# Shaping a minibinder against a YdhG-like protein

The target is a YdhG-like domain-containing protein from the Bacteroidota/Chlorobiota group, and the sequence here may be just one domain of it.

Target: MPNIKVSSVDEYISIFSPDIKKLLKTLRKVIIDTAPDAEEVIGYNMPAYKYYGIFVYFAAHKNHIGFYPGSALVIEVFRKELAGYQTSKGTIQLPLDKLLPISLIKKIVRFRVKFNLDKHKSKLKKKRPN

The site combines strands, loops and a few helical positions. Facing it is a helical minibinder of 87 residues.

Starting binder: SEKGKSAEELKKRLIEELREMAREMGLGDVDGEKVMEKLDKLMQKLADFDNQDVVQKAFDAFFAILIALEEKMEKKEEEKKKKKKKQ

Predicted structure:
């Protein structure tokens, strides 16, 4: 975690070493390519992505990248795929000494984007009962 | 030495602030924007810690609280909609 308050994901990434920058840029690109309609923001001084609500944060730590999918349901749904990772209710630790699990990250992003979209559509139907 | 004592005192404050937020989420009406602002300030304080085990435990707790808060706010919105339908 940076000690300096940042105002953009570019600024956040800029303060890290080259090896960490490369990992962060890869993760950023995977999220943006998977969720092209998402808004990129800073939340709690870390990169975050919004599509009808924030669906993911991420941050670099000393020994891992924290991937924070904003829902305990993600941990349940992807339990088998996450068996090799340290997790908590809202956190997934991506070790720096392993390759990023690109396919799993894409699946989680798609799940969260669809979940937020479906929830938004459900609210619109409730506002316009037939 | 002052930094050492400050770090331990800041750790105690972070834990107590997290406990206070958990109480607010469980015990009464919660202004979601106020709680989000408190969480933002806590995360800024956390960036000053050197101890990665403490930092990781605080992140685990932070996101657990954030998820619980969002679930409570969604439940309040659903209850308000049910009351409007009955009227």

The binder's second helix rests against target Tyr44, while its third runs past target Met46, Tyr57 and Tyr68 and reaches Lys119. All structures and binding outcomes here are computer predictions, not measurements. Each design is built on the best design so far and compared with it.

## 1. p.Ala47Leu and p.Phe63Met

With p.Ala47Leu and p.Phe63Met, the binder is predicted to bind more weakly. Binder Ala47 originally grazes the target's N-terminus, and Phe63 lies against target Met46, Tyr57, Tyr68, Gly90 and Thr91. The variant cannot be placed reliably, so either a crowded N-terminus or the missing ring could be responsible.

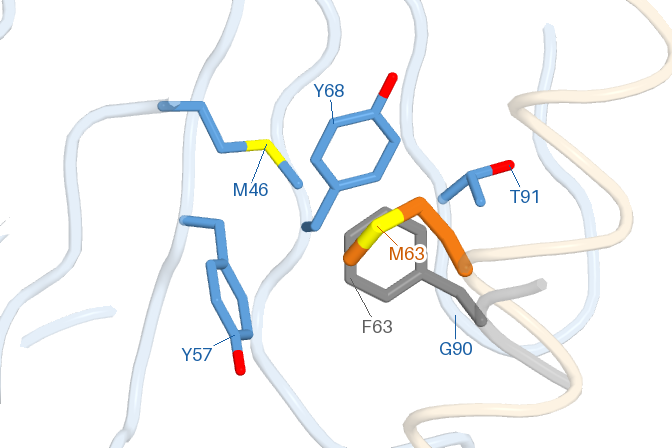
Binder p.Phe63Met near target Met46, Tyr57 and Tyr68, with the old side chain gray, the new one orange and target residues blue. Only one of the repeated predictions is pictured each time, with dashes for its possible hydrogen bonds; the discussion ignores those that don't recur across predictions.

## 2. p.Ala47Thr and p.Asp60Leu

Pairing p.Ala47Thr with p.Asp60Leu also weakens predicted binding. Binder Asp60 hydrogen-bonds to target Ser88 and Thr91, which a leucine side chain cannot do. That is a plausible cost, but the new pose is uncertain and Thr47 may contribute. The starting binder stays.

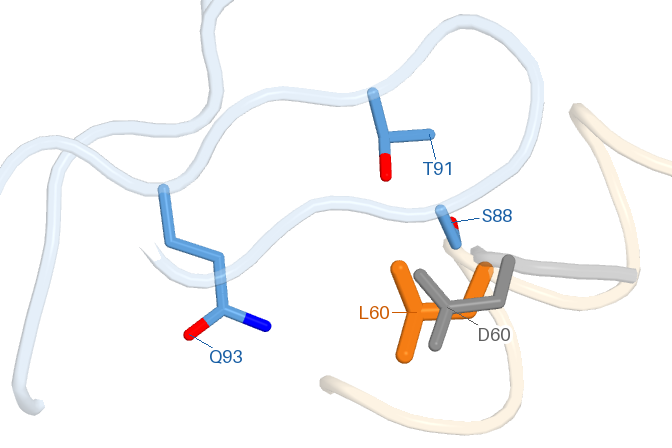
Binder p.Asp60Leu beside target Ser88, Thr91 and Gln93.

## 3. p.Phe59Met

The p.Phe59Met design is predicted to bind more tightly and becomes the best design so far. Binder Phe59 touches target Met1, Met46, His61 and Tyr68, whereas methionine keeps only Met46 and Tyr68. A flexible, hydrophobic chain may settle between these residues more comfortably than a rigid ring.

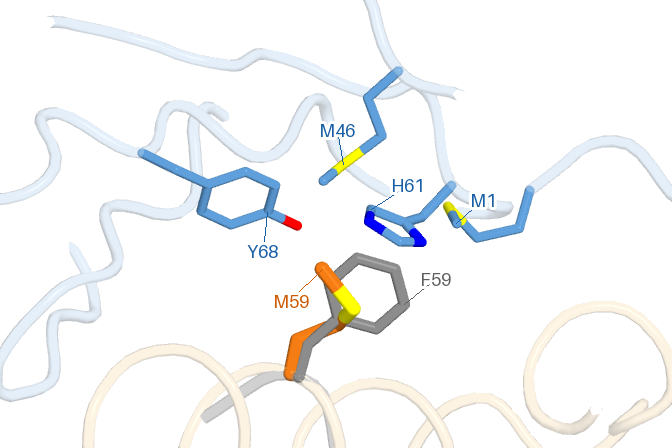
Binder p.Phe59Met among target Met1, Met46, His61 and Tyr68.

## 4. p.Gln56Asp and p.Ala64Ser

Together, p.Gln56Asp and p.Ala64Ser give tighter predicted binding, and both are kept. Binder Gln56 hydrogen-bonds to target His64 and leans on Gln93; the shorter aspartate hardly reaches either. Binder Ser64, like the alanine before it, only brushes target Lys89.

Elsewhere, binder Gln52 gains a hydrogen bond to target His61, and binder Leu39 loses its packing against target Tyr44. The binder may be seated a little differently, but neither substitution can take the credit alone.

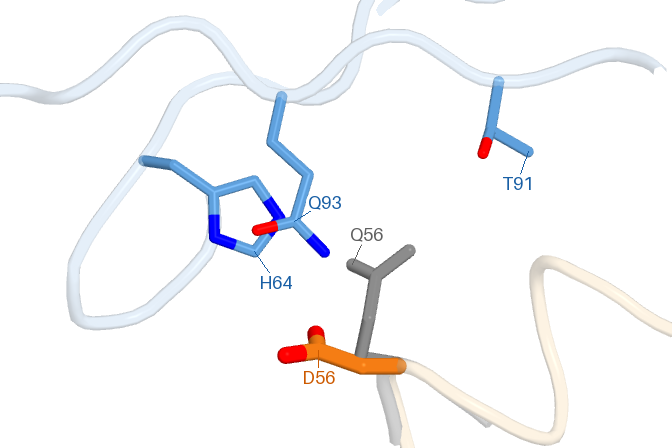
Binder p.Gln56Asp near target His64, Thr91 and Gln93.

## 5. p.Val55Trp

A binder carrying p.Val55Trp is predicted to bind more weakly, so Val55 stays. The valine skims target Met1 and His61. Tryptophan packs against His61 and hydrogen-bonds to it, but binder Gln52 loses its own bond to that histidine. The bulky ring may simply trade one interaction for another while fitting less well.

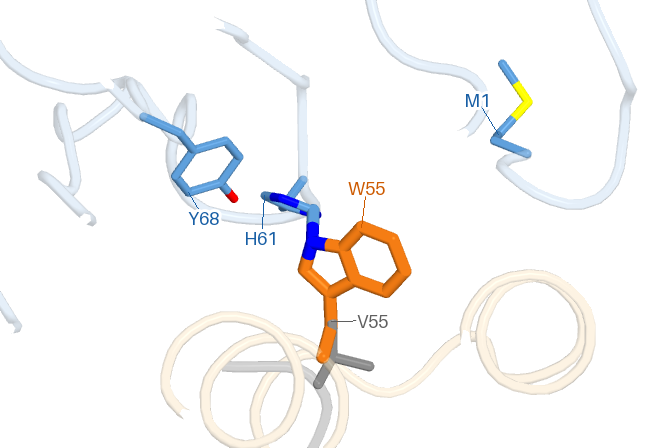
Binder p.Val55Trp beside target Met1, His61 and Tyr68.

## 6. p.Asp48Met and p.Phe49Ile

Predicted binding tightens with p.Asp48Met and p.Phe49Ile, and both carry forward. Binder position 48, at the end of the second helix, only grazes target Asn3 before and after. Position 49, in the following loop, has no lasting target contact either way. The contacts do not explain the gain, though an effect on the binder's own turn is possible.

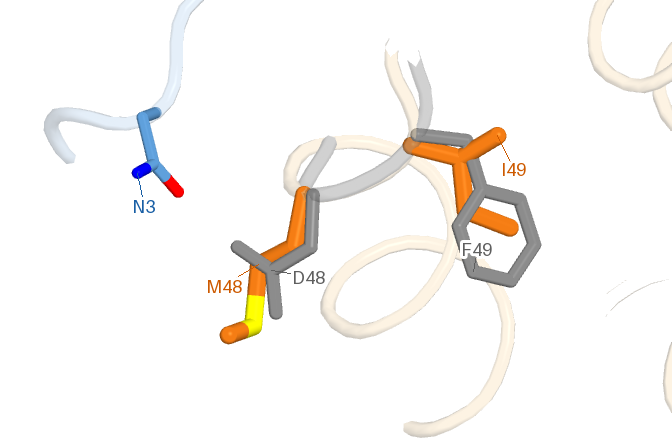
Binder p.Asp48Met and p.Phe49Ile, with target Asn3.

## 7. p.Met43Ile and p.Gln52Ala

Combining p.Met43Ile and p.Gln52Ala leaves predicted binding about the same, and neither is adopted here. Binder Ile43 packs against target Met1 and Tyr44, as methionine does. Alanine gives up binder Gln52's hydrogen bonds to target His61 and the Lys62 backbone, while binder Ala47 gains packing against target Met1. The changes may offset each other, or each may matter little.

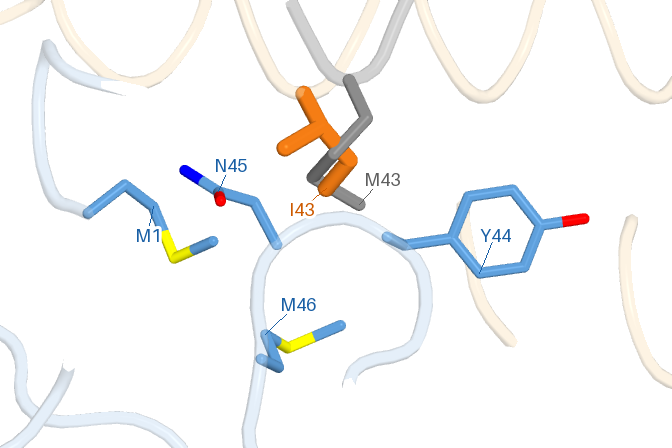
Binder p.Met43Ile near target Met1, Tyr44, Asn45 and Met46.

## 8. p.Val55Thr

The p.Val55Thr design is predicted to bind more weakly and is dropped. Threonine makes the same glancing contacts with target Met1 and His61, so these offer no explanation. It is about valine's size but swaps a methyl for a hydroxyl. With the tryptophan result, this suggests that binder position 55 prefers something both compact and nonpolar.

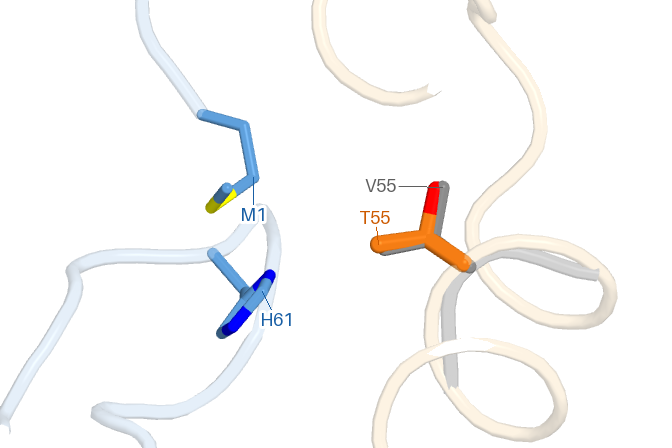
Binder p.Val55Thr beside target Met1 and His61.

## 9. p.Gln44Asn and p.Phe63Val

Introducing p.Gln44Asn and p.Phe63Val weakens predicted binding, and the pair is set aside. Binder position 44 still just brushes target Lys5. Binder Val63 touches target Tyr68, Gly90 and Thr91 but loses phenylalanine's contacts with Met46 and Tyr57. Binder Gln52 also stops packing against target His61. Valine seems too short to span the hydrophobic patch, although this pair alone cannot establish that.

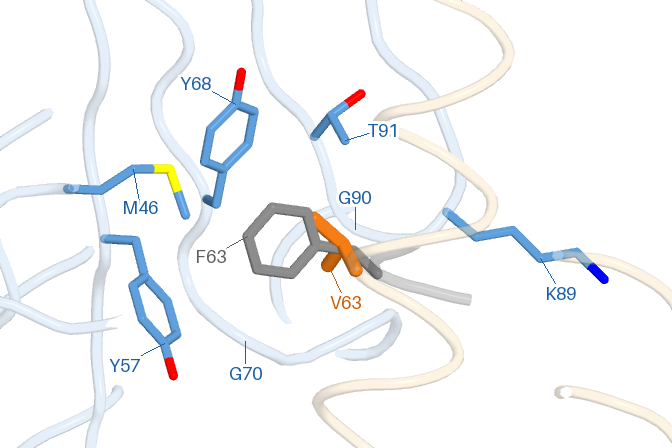
Binder p.Phe63Val among target Met46, Tyr57, Tyr68, Gly90 and Thr91.

## 10. p.Arg23Lys

With p.Arg23Lys, predicted binding is essentially unchanged, and Arg23 stays. This position in the binder's first helix makes no sustained contact with the target in either form, and the substitution preserves its positive charge.

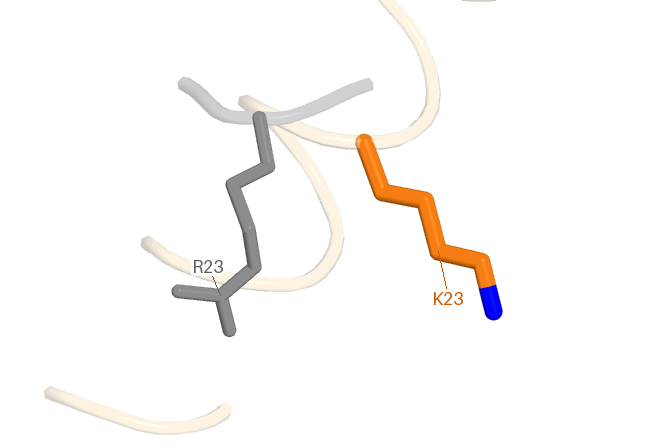
Binder p.Arg23Lys, with no target residue close enough to draw.

## 11. p.Gln44Asn

On its own, p.Gln44Asn is predicted to bind about as tightly as the best design so far, and is not kept. Binder Asn44 forms a hydrogen bond to target Lys5, which glutamine only grazes, perhaps gaining little because water competes for such bonds. This neutral result points to p.Phe63Val as the likely cause of the loss in design 9.

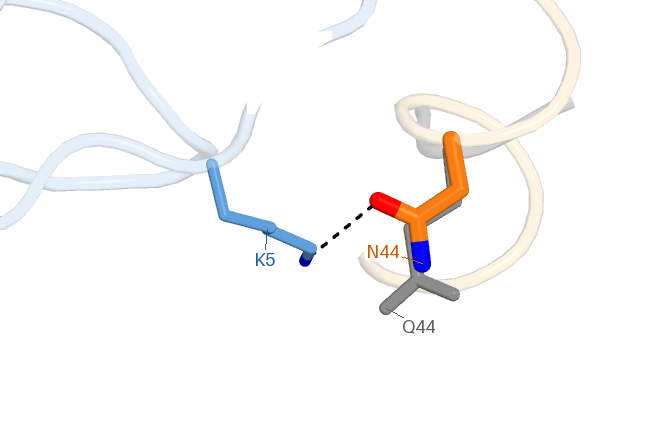
Binder p.Gln44Asn beside target Lys5.

## 12. p.Phe62Lys

The p.Phe62Lys design is predicted to bind far more weakly and is discarded. Binder Phe62 packs against target Tyr44, and with lysine there, no reliable arrangement of the complex emerges. Putting a charge in place of that ring probably disrupts the hydrophobic cluster around the tyrosine, and may disturb the binder's own packing too.

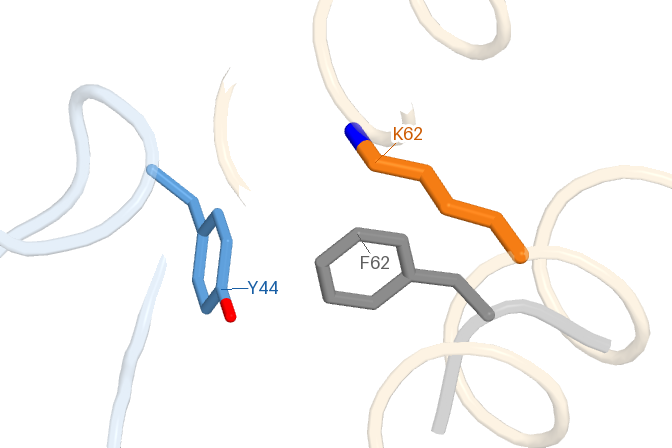
Binder p.Phe62Lys beside target Tyr44.

## 13. p.Ala47Tyr and p.Phe63Arg

Far weaker binding is predicted for p.Ala47Tyr with p.Phe63Arg, and neither is kept. The variant's position on the target is uncertain. Binder Arg63 would bring a charge to the patch formed by target Met46, Tyr57 and Tyr68, while binder Tyr47 could crowd the target's N-terminus. Their effects cannot be separated.

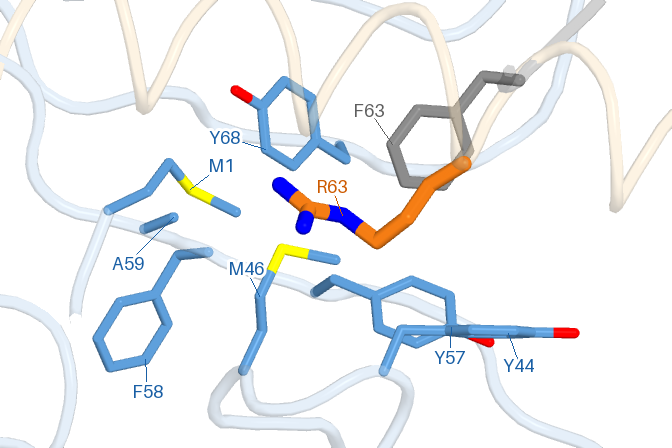
Binder p.Phe63Arg, laid onto the earlier design's pose, near target Tyr44, Met46, Tyr57 and Tyr68.

## 14. p.Met43Lys and p.Asp56Tyr

The combination of p.Met43Lys and p.Asp56Tyr is also predicted to bind much more weakly, and is dropped. Lysine puts a charge where binder Met43 meets target Met1 and Tyr44. Tyrosine adds bulk where binder Asp56 sits lightly beside target His64 and Gln93. Either could hurt, and there is no dependable pose to tell which.

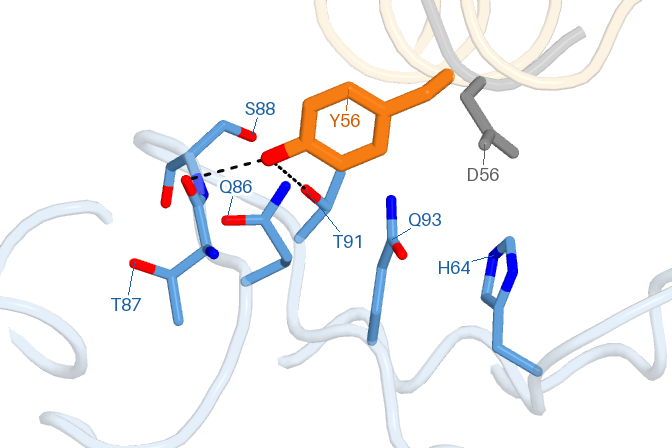
Binder p.Asp56Tyr near target His64, Ser88, Thr91 and Gln93.

## 15. p.Gln52Arg and p.Glu70Arg

With p.Gln52Arg and p.Glu70Arg, predicted binding falls sharply, so both are discarded. Binder Gln52 normally engages target His61 and Lys62, while binder Glu70 has no persistent target partner. The variant cannot be docked with confidence. Both substitutions make the binder more positive, so repulsion from this lysine-rich site is one possible cause.

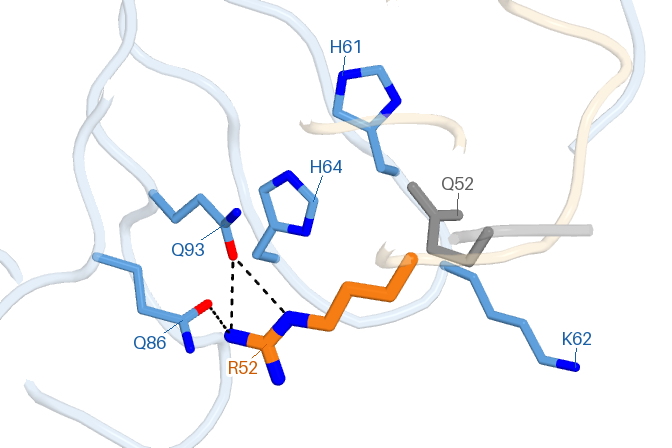
Binder p.Gln52Arg near target His61, Lys62 and His64.

## 16. p.Lys11Glu and p.Met43Ile

The binder with p.Lys11Glu and p.Met43Ile is predicted to bind more tightly and becomes the best design so far. Binder position 11, in the first helix, stays clear of the target, and Ile43 retains methionine's contacts with target Met1 and Tyr44. Unchanged contacts leave the gain unexplained. A more negative binder or a snugger isoleucine could help, but neither substitution is tested alone.

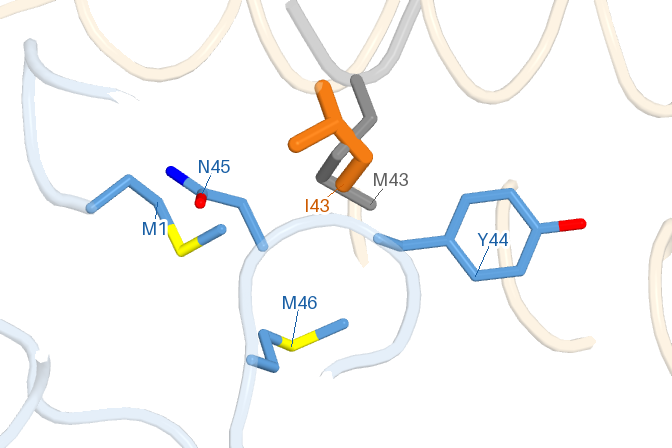
Binder p.Met43Ile beside target Met1, Tyr44, Asn45 and Met46.

## 17. p.Gln52Ala and p.Gln87Asn

Adding p.Gln52Ala and p.Gln87Asn makes little difference to predicted binding, and neither carries forward. Binder Ala52 loses the bonds to target His61 and Lys62 and only skims Asn63, while binder Met59 picks up packing against target His61. Position 87, the binder's C-terminus, remains off the interface. As in design 7, Gln52's hydrogen bonds appear replaceable.

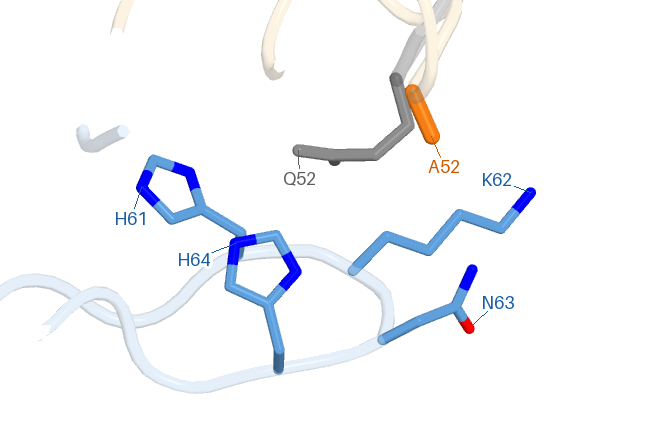
Binder p.Gln52Ala near target His61, Lys62, Asn63 and His64.

## What this target wants

Design 16 is the best overall, with a confidently modelled interface and far tighter predicted binding than the start. It carries p.Lys11Glu, p.Met43Ile, p.Asp48Met, p.Phe49Ile, p.Gln56Asp, p.Phe59Met and p.Ala64Ser.

Final binder: SEKGKSAEELEKRLIEELREMAREMGLGDVDGEKVMEKLDKLIQKLAMIDNQDVVDKAMDAFFSILIALEEKMEKKEEEKKKKKKKQ

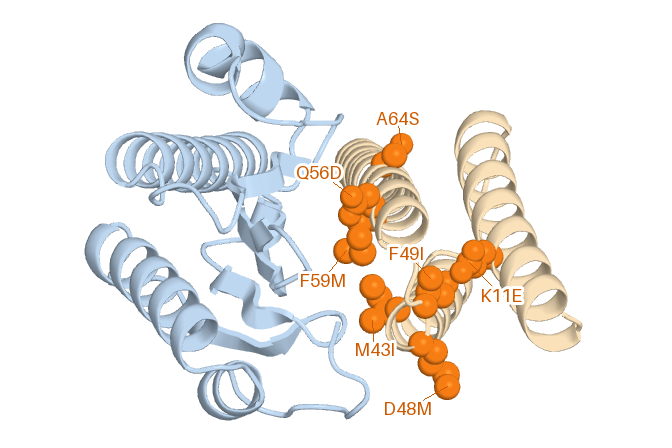
The final complex, with the target pale blue, the binder pale orange and side chains that differ from the start as orange spheres.

The predictions favor a hydrophobic face around the target's tyrosines. Binder Leu39, Ile43, Phe62 and Leu66 gather around target Tyr44. Binder Phe63 spans target Met46, Tyr57 and Tyr68, with Met59 beside it. The preferred side chains are aromatic at 62 and 63, flexible and nonpolar at 59, and compact and nonpolar at 55. Alanine looks safest at 47, although larger residues appear only in paired substitutions.

Around this core, the best design keeps acidic partners: binder Asp60 bonds to target Ser88 and Thr91, and binder Glu74 forms a salt bridge with target Lys119, though Glu74 is never varied. Binder position 52 accepts glutamine or alanine.

The predictions argue against putting charge into the hydrophobic face, shrinking binder Phe63 and, more tentatively, adding positive charge near the target's lysines. They also favor fit over extra contacts: new hydrogen bonds from binder positions 44 and 55 bring no predicted gain, while Met59 improves on phenylalanine despite touching less of the target.